The target was dihydrofolate reductase from Thermoactinomycetaceae.

Target sequence: MFYLIAARSLNGVIGDNGEMPWGRTMPIDLRNVKELTTGHPVLMGRKTYDSIGRALPNRRNIILSREVDLIIPDCEVMTFAEVLNTTFDKPAFVFGGEQIYRLFAPYISKAYITVIEHEFEGDTYLPDLPGEWIEISRKHHAKDDQNAYDCTFYVYEKVK

Starting nanobody, numbered sequentially along the chain: EVQLVESGGGLVKPGGSLRLSCAASGFTFSDRLMAWFRQAPGKEREFVSAINKGGDTKYARSVKGRFTISRDNAKNSLYLQMNSLRAEDTAVYYCAATSRSSGGSWKSRLDYWGQGTLVTVSS

Structure prediction before any mutation:
């Protein structure tokens, strides 16, 4: 069972030149990601791992790559086929980037989307997911001394 | 003008049943994703159930197996059969619809909402 987790701008941007457009100015979203994903497998591409710079603690970190002999400290490296053939005890979170979202799109059943309520320039966008979806939760967070922008935490579930 | 009008709420004892109805007008009902949400006093509005144009359904974990969503496109009506009611099901129940036809986008916006109907489950 695969869940998508992503943060995007108002205009759909998730990345710019390998970095989040808002940088580290939104710690509330980092906390949200930690709370949702701790204890779960997390699936990401090489670019997303490089942007994070380390394995996320207290989670099973899986890097998608076709390089069979690739070794990344504190991570597992798997092909897409290997991931699909793995039985996970808990839902696996698809962290991105854009190509990883596209690869897993047919298998995503639930999506946790943070919308940063500002427009950003960028080169990487959250793709559309196939199927029909319904918003099941929405929670707004006003900007404050620690968080540069308003944001809204959405949860979507797939109907079909 | 778009209208969604809920009815069928009321007072019922625990273990009882109610059937909610939602009459829709002012838009093409048959091609929309329809949903029920509820809001208990002092709590955030929460998802209950949804049904798409093809009859596929989704339920919140707390109501699965007890509630049944259905639609009648000839009558432009949405229904929620609620069985084995519990005190925690006490809430105002809202009918909602997408403003666009379903199918195509990975996300839906629920832009049309009713006024709600109160369901009270009490001894």
């Amino acid at each position: 069972m695969f869940y998508l987790i992503a943060a995007r701008s108002l205009n759909g941007v998730i990345g710019d030149n390998g970095e989040m457009p808002w940088g580290r100015t939104m710690p509330i979203d980092l906390r949200n990601v930690k709370e949702l994903t701790t204890g779960h497998p997390v699936l990401m591409g090489r670019k997303t791992y490089d942007s994070i710079g380390r394995a996320l603690p207290n989670r099973r970190n899986i890097i998608l790559s076709r390089e069979v002999d690739l070794i990344i400290p504190d991570c597992e490296v798997m092909t897409f086929a290997e991931v699909l053939n793995t039985t996970f005890d808990k839902p696996a979170f698809v962290f991105g980037g854009e190509q990883i979202y596209r690869l897993f799109a047919p298998y995503i059943s639930k999506a946790y989307i943070t919308v940063i309520e500002h427009e950003f320039e960028g080169d990487t966008y959250l793709p559309d997911l196939p199927g029909e979806w319904i918003e099941i939760s929405r929670k707004h967070h006003a900007k404050d001394d620690q968080n540069a922008y308003d944001c809204t935490f959405y949860v979507y579930e797939k109907v079909k | 003008e778009v209208q969604l009008v809920e009815s069928g709420g009321g007072l019922v004892k625990p273990g009882g049943s109610l059937r909610l109805s939602c009459a829709a007008s002012g838009f093409t009902f048959s091609d929309r994703l329809m949903a029920w949400f509820r809001q208990a006093p002092g709590k955030e509005r929460e998802f209950v159930s949804a049904i798409n144009k093809g009859g596929d359904t989704k339920y919140a974990r707390s109501v699965k197996g007890r509630f049944t969503i259905s639609r009648d496109n000839a009558k432009n009506s949405l229904y929620l059969q609620m069985n084995s009611l519990r005190a925690e099901d006490t809430a105002v129940y809202y009918c909602a619809a997408t403003s666009r036809s379903s199918g195509g986008s990975w996300k839906s916006r629920l832009d049309y909402w009713g006024q709600g109907t109160l369901v009270t489950v009490s001894s």

Every structure and binding outcome described here was computed, not measured.

The first mutant carried tyrosine in place of Lys58 in CDR2 and isoleucine in place of Trp106 in CDR3. Lys58 had formed a salt bridge with target Glu157, while Trp106 had rested on the target's Asp128 and a hydrophobic patch of Ile113, Leu126, Leu129, Trp133 and Tyr156. The pair was predicted to weaken binding relative to the starting design. No reliable pose emerged, and the two effects could not be separated.

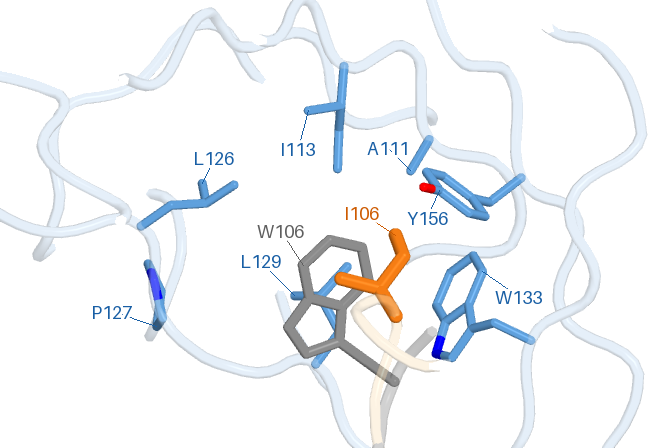
Isoleucine (orange) in place of Trp106 (gray), with target residues in blue, including Ile113, Leu126, Trp133 and Tyr156. Only one of the repeated predictions is pictured each time, with dashes for its possible hydrogen bonds; some don't hold up in repeat predictions, and the text doesn't count them.

Tyrosine in place of Lys58 was then tried alone, again removing the partner of target Glu157. The modelled interface deteriorated sharply, and the binder could not be placed with confidence. A neutral ring probably could not replace the charge pairing. Since this fared worse than the double mutant, isoleucine at 106 may have softened the earlier loss.

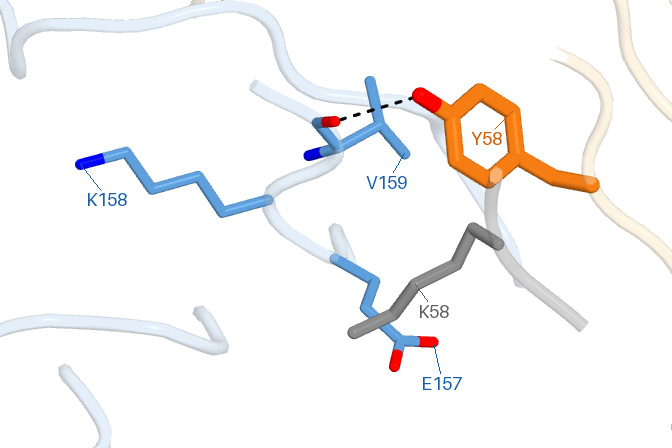
Tyrosine in place of Lys58, with target Glu157, Lys158 and Val159.

Phenylalanine in place of Ala35 enlarged a CDR1 residue that had only grazed target Ile134. Predicted binding weakened greatly. With no dependable pose to inspect, crowding by the large ring was only a plausible explanation.

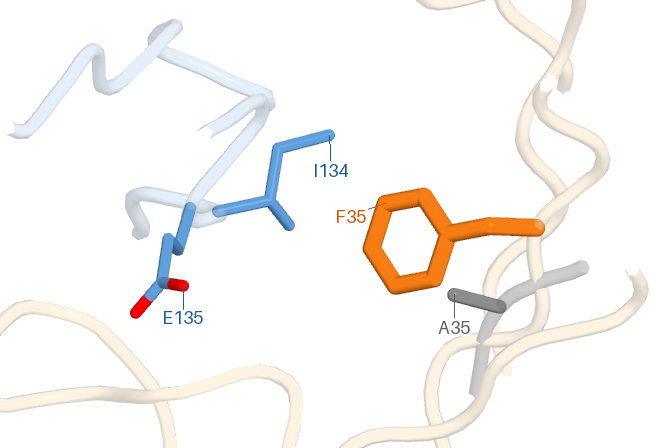
Phenylalanine in place of Ala35, with target Ile134 and Glu135.

Another mutant combined tyrosine in place of Lys58 with asparagine in place of Trp106, altering the residues that met the target's Glu157 and hydrophobic patch. The modelled interface deteriorated severely, leaving no credible pose. Tyrosine alone had already done comparable damage, and the small, polar asparagine offered no evident rescue.

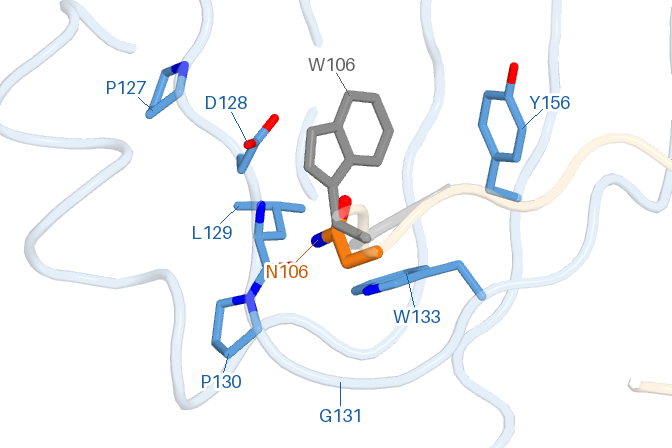
Asparagine in place of Trp106, overlaid on the earlier design's pose, with target Asp128, Leu129, Trp133 and Tyr156.

Next came glutamate in place of Lys58 and glutamate in place of Ser108. The lysine had paired with target Glu157, whereas the CDR3 serine had no consistent contact. These mutations were predicted to weaken binding greatly, and the binder's position became uncertain. Charge reversal beside Glu157 probably turned attraction into repulsion, although neither mutation was isolated.

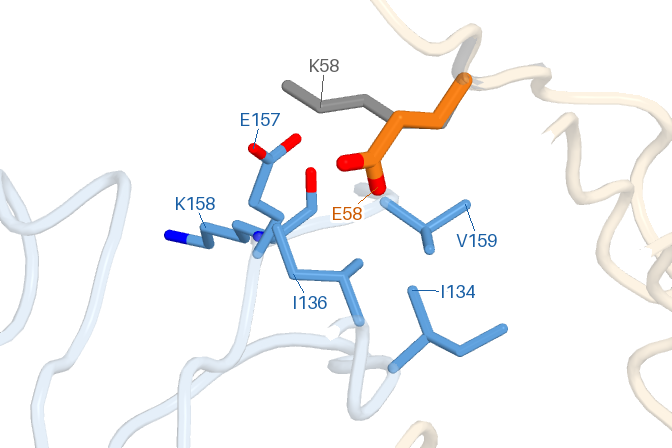
Glutamate in place of Lys58, overlaid on the earlier design's pose, with target Ile134, Glu157 and Lys158.

Within CDR3, tyrosine in place of Ser105 was paired with methionine in place of Lys107. Ser105 had brushed target Gly131 and Trp133, and Lys107 had no lasting partner. A large deterioration of the modelled interface followed, with no trustworthy pose. The sparse original contacts did not explain it.

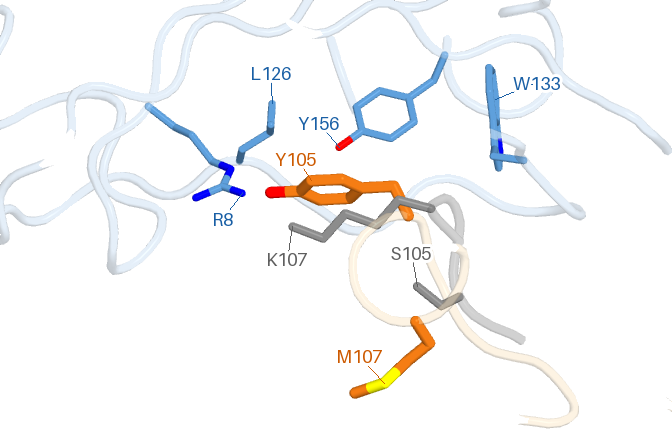
Tyrosine in place of Ser105 and methionine in place of Lys107, overlaid on the earlier design's pose, with target Arg8, Leu126, Trp133 and Tyr156.

Arginine in place of Trp106 exchanged the ring lying on the target's hydrophobic patch for a flexible, positive side chain. Predicted binding was essentially unchanged. Arg106 formed a salt bridge with target Asp128, and binder residues 106 and 108 made backbone hydrogen bonds with target Trp133 and Glu135, respectively. These polar gains may have offset the lost packing. The starting sequence remained the working design.

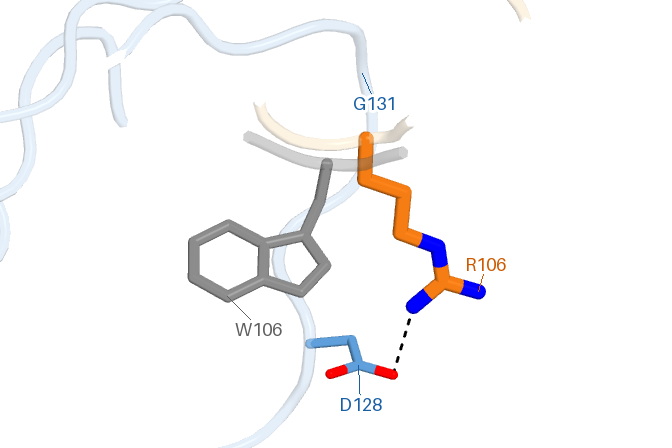
Arginine in place of Trp106, with the old binder overlaid on the new pose and target Asp128 and Gly131.

The next mutant had isoleucine in place of Leu33 in CDR1 and aspartate in place of Gly54 in CDR2. Leu33 had leaned on target Ile134, while Gly54 had made no regular contact. The modelled interface improved, and this became the working design. Ile33 kept the Ile134 contact, and Asp54 added a salt bridge to target Lys160. Binder Glu44 and Ala50 also reached target Lys139 and Ile134, respectively, although Trp106 lost target Tyr156. The added charge pair was a plausible cause, but neither mutation was tested alone.

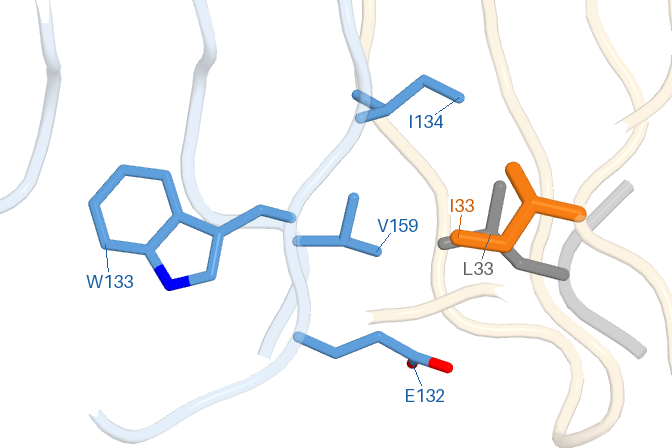
Isoleucine in place of Leu33, with target Glu132, Trp133, Ile134 and Val159.

Glutamate in place of Asp56 lengthened a CDR2 side chain that had lain against target Lys160 in a salt bridge. This was predicted to weaken binding greatly, and no reliable pose remained. Because the charge was preserved, the site probably depended on aspartate's shorter reach.

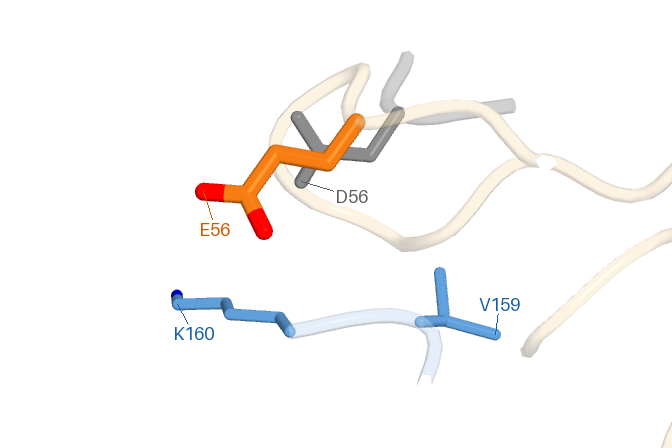
Glutamate in place of Asp56, with target Val159 and Lys160.

Serine in place of Gly103 was combined with histidine in place of Trp106. Gly103 had skimmed target Glu132, and Trp106 had still covered most of the hydrophobic patch. Together they were predicted to strengthen binding, and both entered the working design. In a shifted pose, Ser103 had no persistent contact, while His106 made a backbone-to-backbone hydrogen bond with target Trp133. Binder Lys58 kept its salt bridge and gained contacts with the target's Lys158 and Ser109 backbone. The benefit may have come from this repositioning and could not be assigned to either mutation.

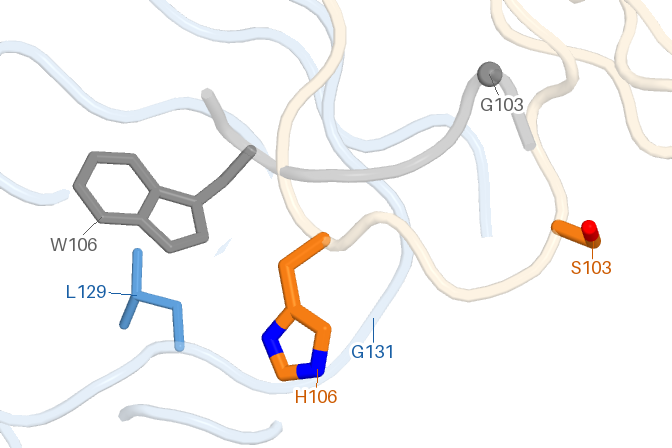
Histidine in place of Trp106 and serine in place of Gly103, with the old binder overlaid on the new pose and target Leu129 and Gly131.

Arginine in place of Thr57 in CDR2 came with valine in place of Arg109 in CDR3. Thr57 had lightly touched target Val159, and Arg109 had pressed against the similarly charged target Arg138. The modelled interface neither improved nor deteriorated appreciably, so neither mutation was kept. Arg57 only grazed Val159, and Val109 scarcely reached target Glu135 and Arg138. Relief of repulsion may have been cancelled by lost packing.

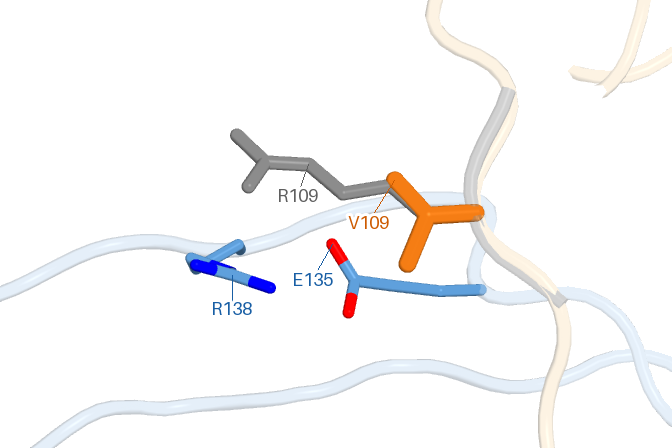
Valine in place of Arg109, with target Glu135 and Arg138.

Arginine in place of Ser105 changed a CDR3 residue that by now had no stable target contact. Predicted binding held level, and the working design stood. The arginine found no partner either, which probably explained the indifference, although binder Phe47 slipped off target Ile134.

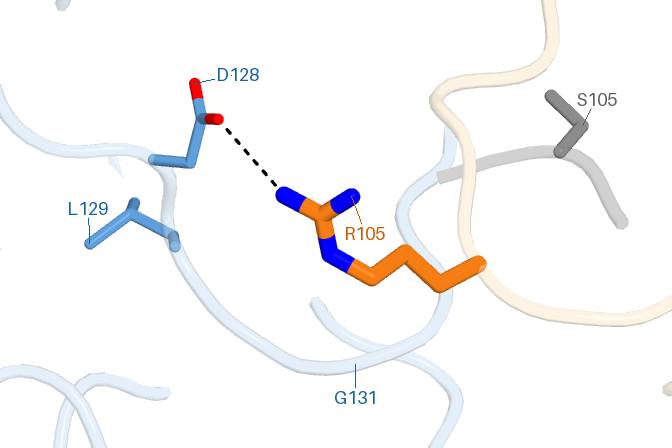
Arginine in place of Ser105, with the old binder overlaid on the new pose and target Asp128, Leu129 and Gly131.

Phenylalanine in place of Lys58 was tried with isoleucine in place of Lys107. Lys58 had engaged target Glu157, Lys158 and Ser109, while Lys107 had lain against target Tyr156. The modelled interface deteriorated markedly. The binder shifted, setting Phe58 against target Ile134 and Glu157, and Ile107 against target Leu129, Trp133 and Tyr156. This added packing apparently could not repay the lost salt bridge, in keeping with the earlier replacements of Lys58, though Ile107 may have contributed.

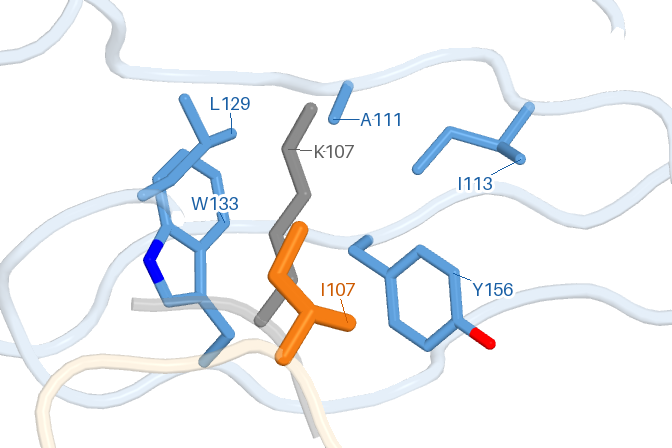
Isoleucine in place of Lys107, with the old binder overlaid on the new pose and target Leu129, Trp133 and Tyr156.

Histidine in place of Ser105 put a ring where serine had lacked a steady partner. There was no appreciable change in predicted binding, and serine stayed. His105 merely brushed target Glu132, probably too lightly to matter.

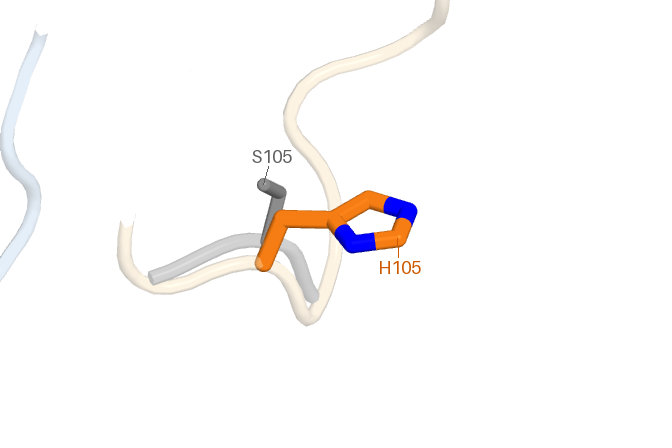
Histidine in place of Ser105, with no target residue near enough to be drawn.

Phenylalanine in place of Ala50 enlarged a CDR2 residue that had just reached target Ile134 and Val159. The mutation was predicted to weaken binding greatly. The ring contacted both residues and target Glu157, but in the binder framework Phe47 lost target Ile134, and Arg61 lost target Met1 and Pro91. The extra bulk probably disturbed the surrounding fit.

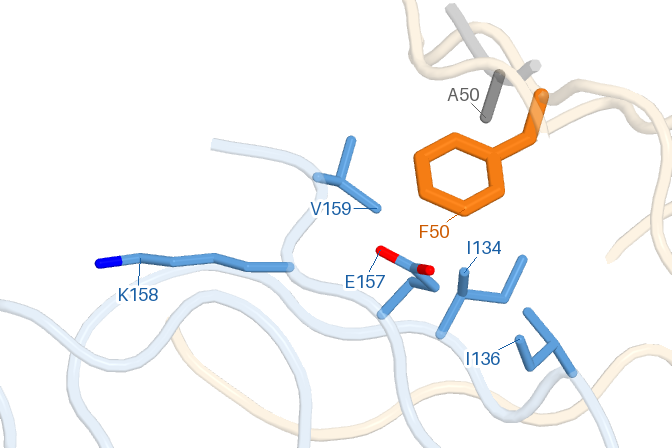
Phenylalanine in place of Ala50, with target Ile134, Glu157 and Val159.

Isoleucine in place of His106 changed a residue that had held target Trp133 through a backbone hydrogen bond. The modelled interface improved, and the mutation joined the working design. The pose shifted, and Ile106 settled against target Ile113, Leu126, Leu129, Trp133 and Tyr156, with its backbone hydrogen-bonded to Tyr156. Binder Gly104 took over the backbone bond to Trp133. A compact, branched side chain apparently allowed hydrophobic packing and backbone pairing at once.

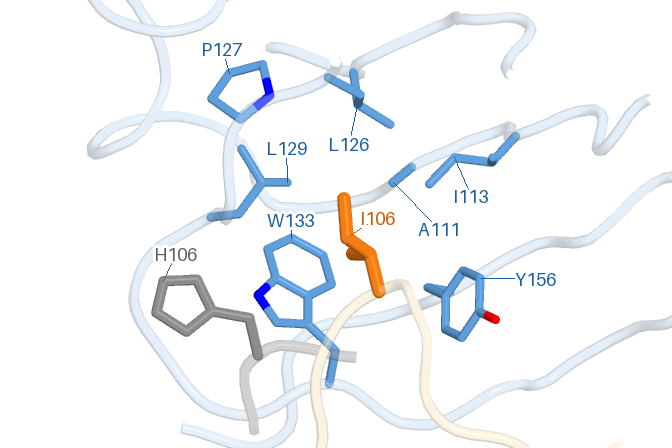
Isoleucine in place of His106, with the old binder overlaid on the new pose and target Ile113, Leu126, Leu129, Trp133 and Tyr156.

That mutant was the best overall, differing from the start by Ile33, Asp54, Ser103 and Ile106. Its predicted binding was far stronger than the starting design's, although confidence in the modelled interface was only moderate.

Final sequence: EVQLVESGGGLVKPGGSLRLSCAASGFTFSDRIMAWFRQAPGKEREFVSAINKDGDTKYARSVKGRFTISRDNAKNSLYLQMNSLRAEDTAVYYCAATSRSSSGSIKSRLDYWGQGTLVTVSS

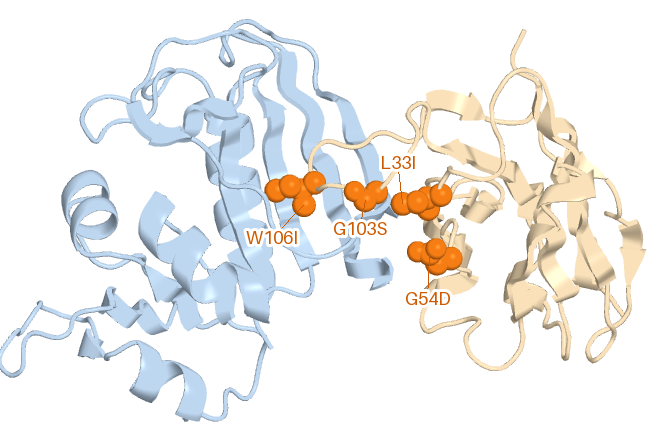
The whole final complex, with the target pale blue, the binder pale orange and side chains that differ from the start as orange spheres.

The predictions favored a binder that combined hydrophobic packing with well-placed charges. Isoleucine at binder position 106 suited the patch around target Trp133 and Tyr156, supported by backbone hydrogen bonds from CDR3. Binder Ile33, Ala50 and Leu110 covered target Ile134, while framework Phe37 and Phe47 covered target Ile136. The favored charges were lysine at binder position 58 for target Glu157 and aspartates at 54 and 56 for target Lys160. Binder Glu44 and Asp111 added salt bridges to target Lys139 and Arg138, respectively.

The predictions disfavored every mutant that gave up the binder's Lys58, as well as lengthening its Asp56 or putting a bulky ring at position 35 or 50. Larger side chains at binder position 105 brought no benefit, and added packing did not help when it came at the expense of the Lys58 salt bridge or the fit around Ala50.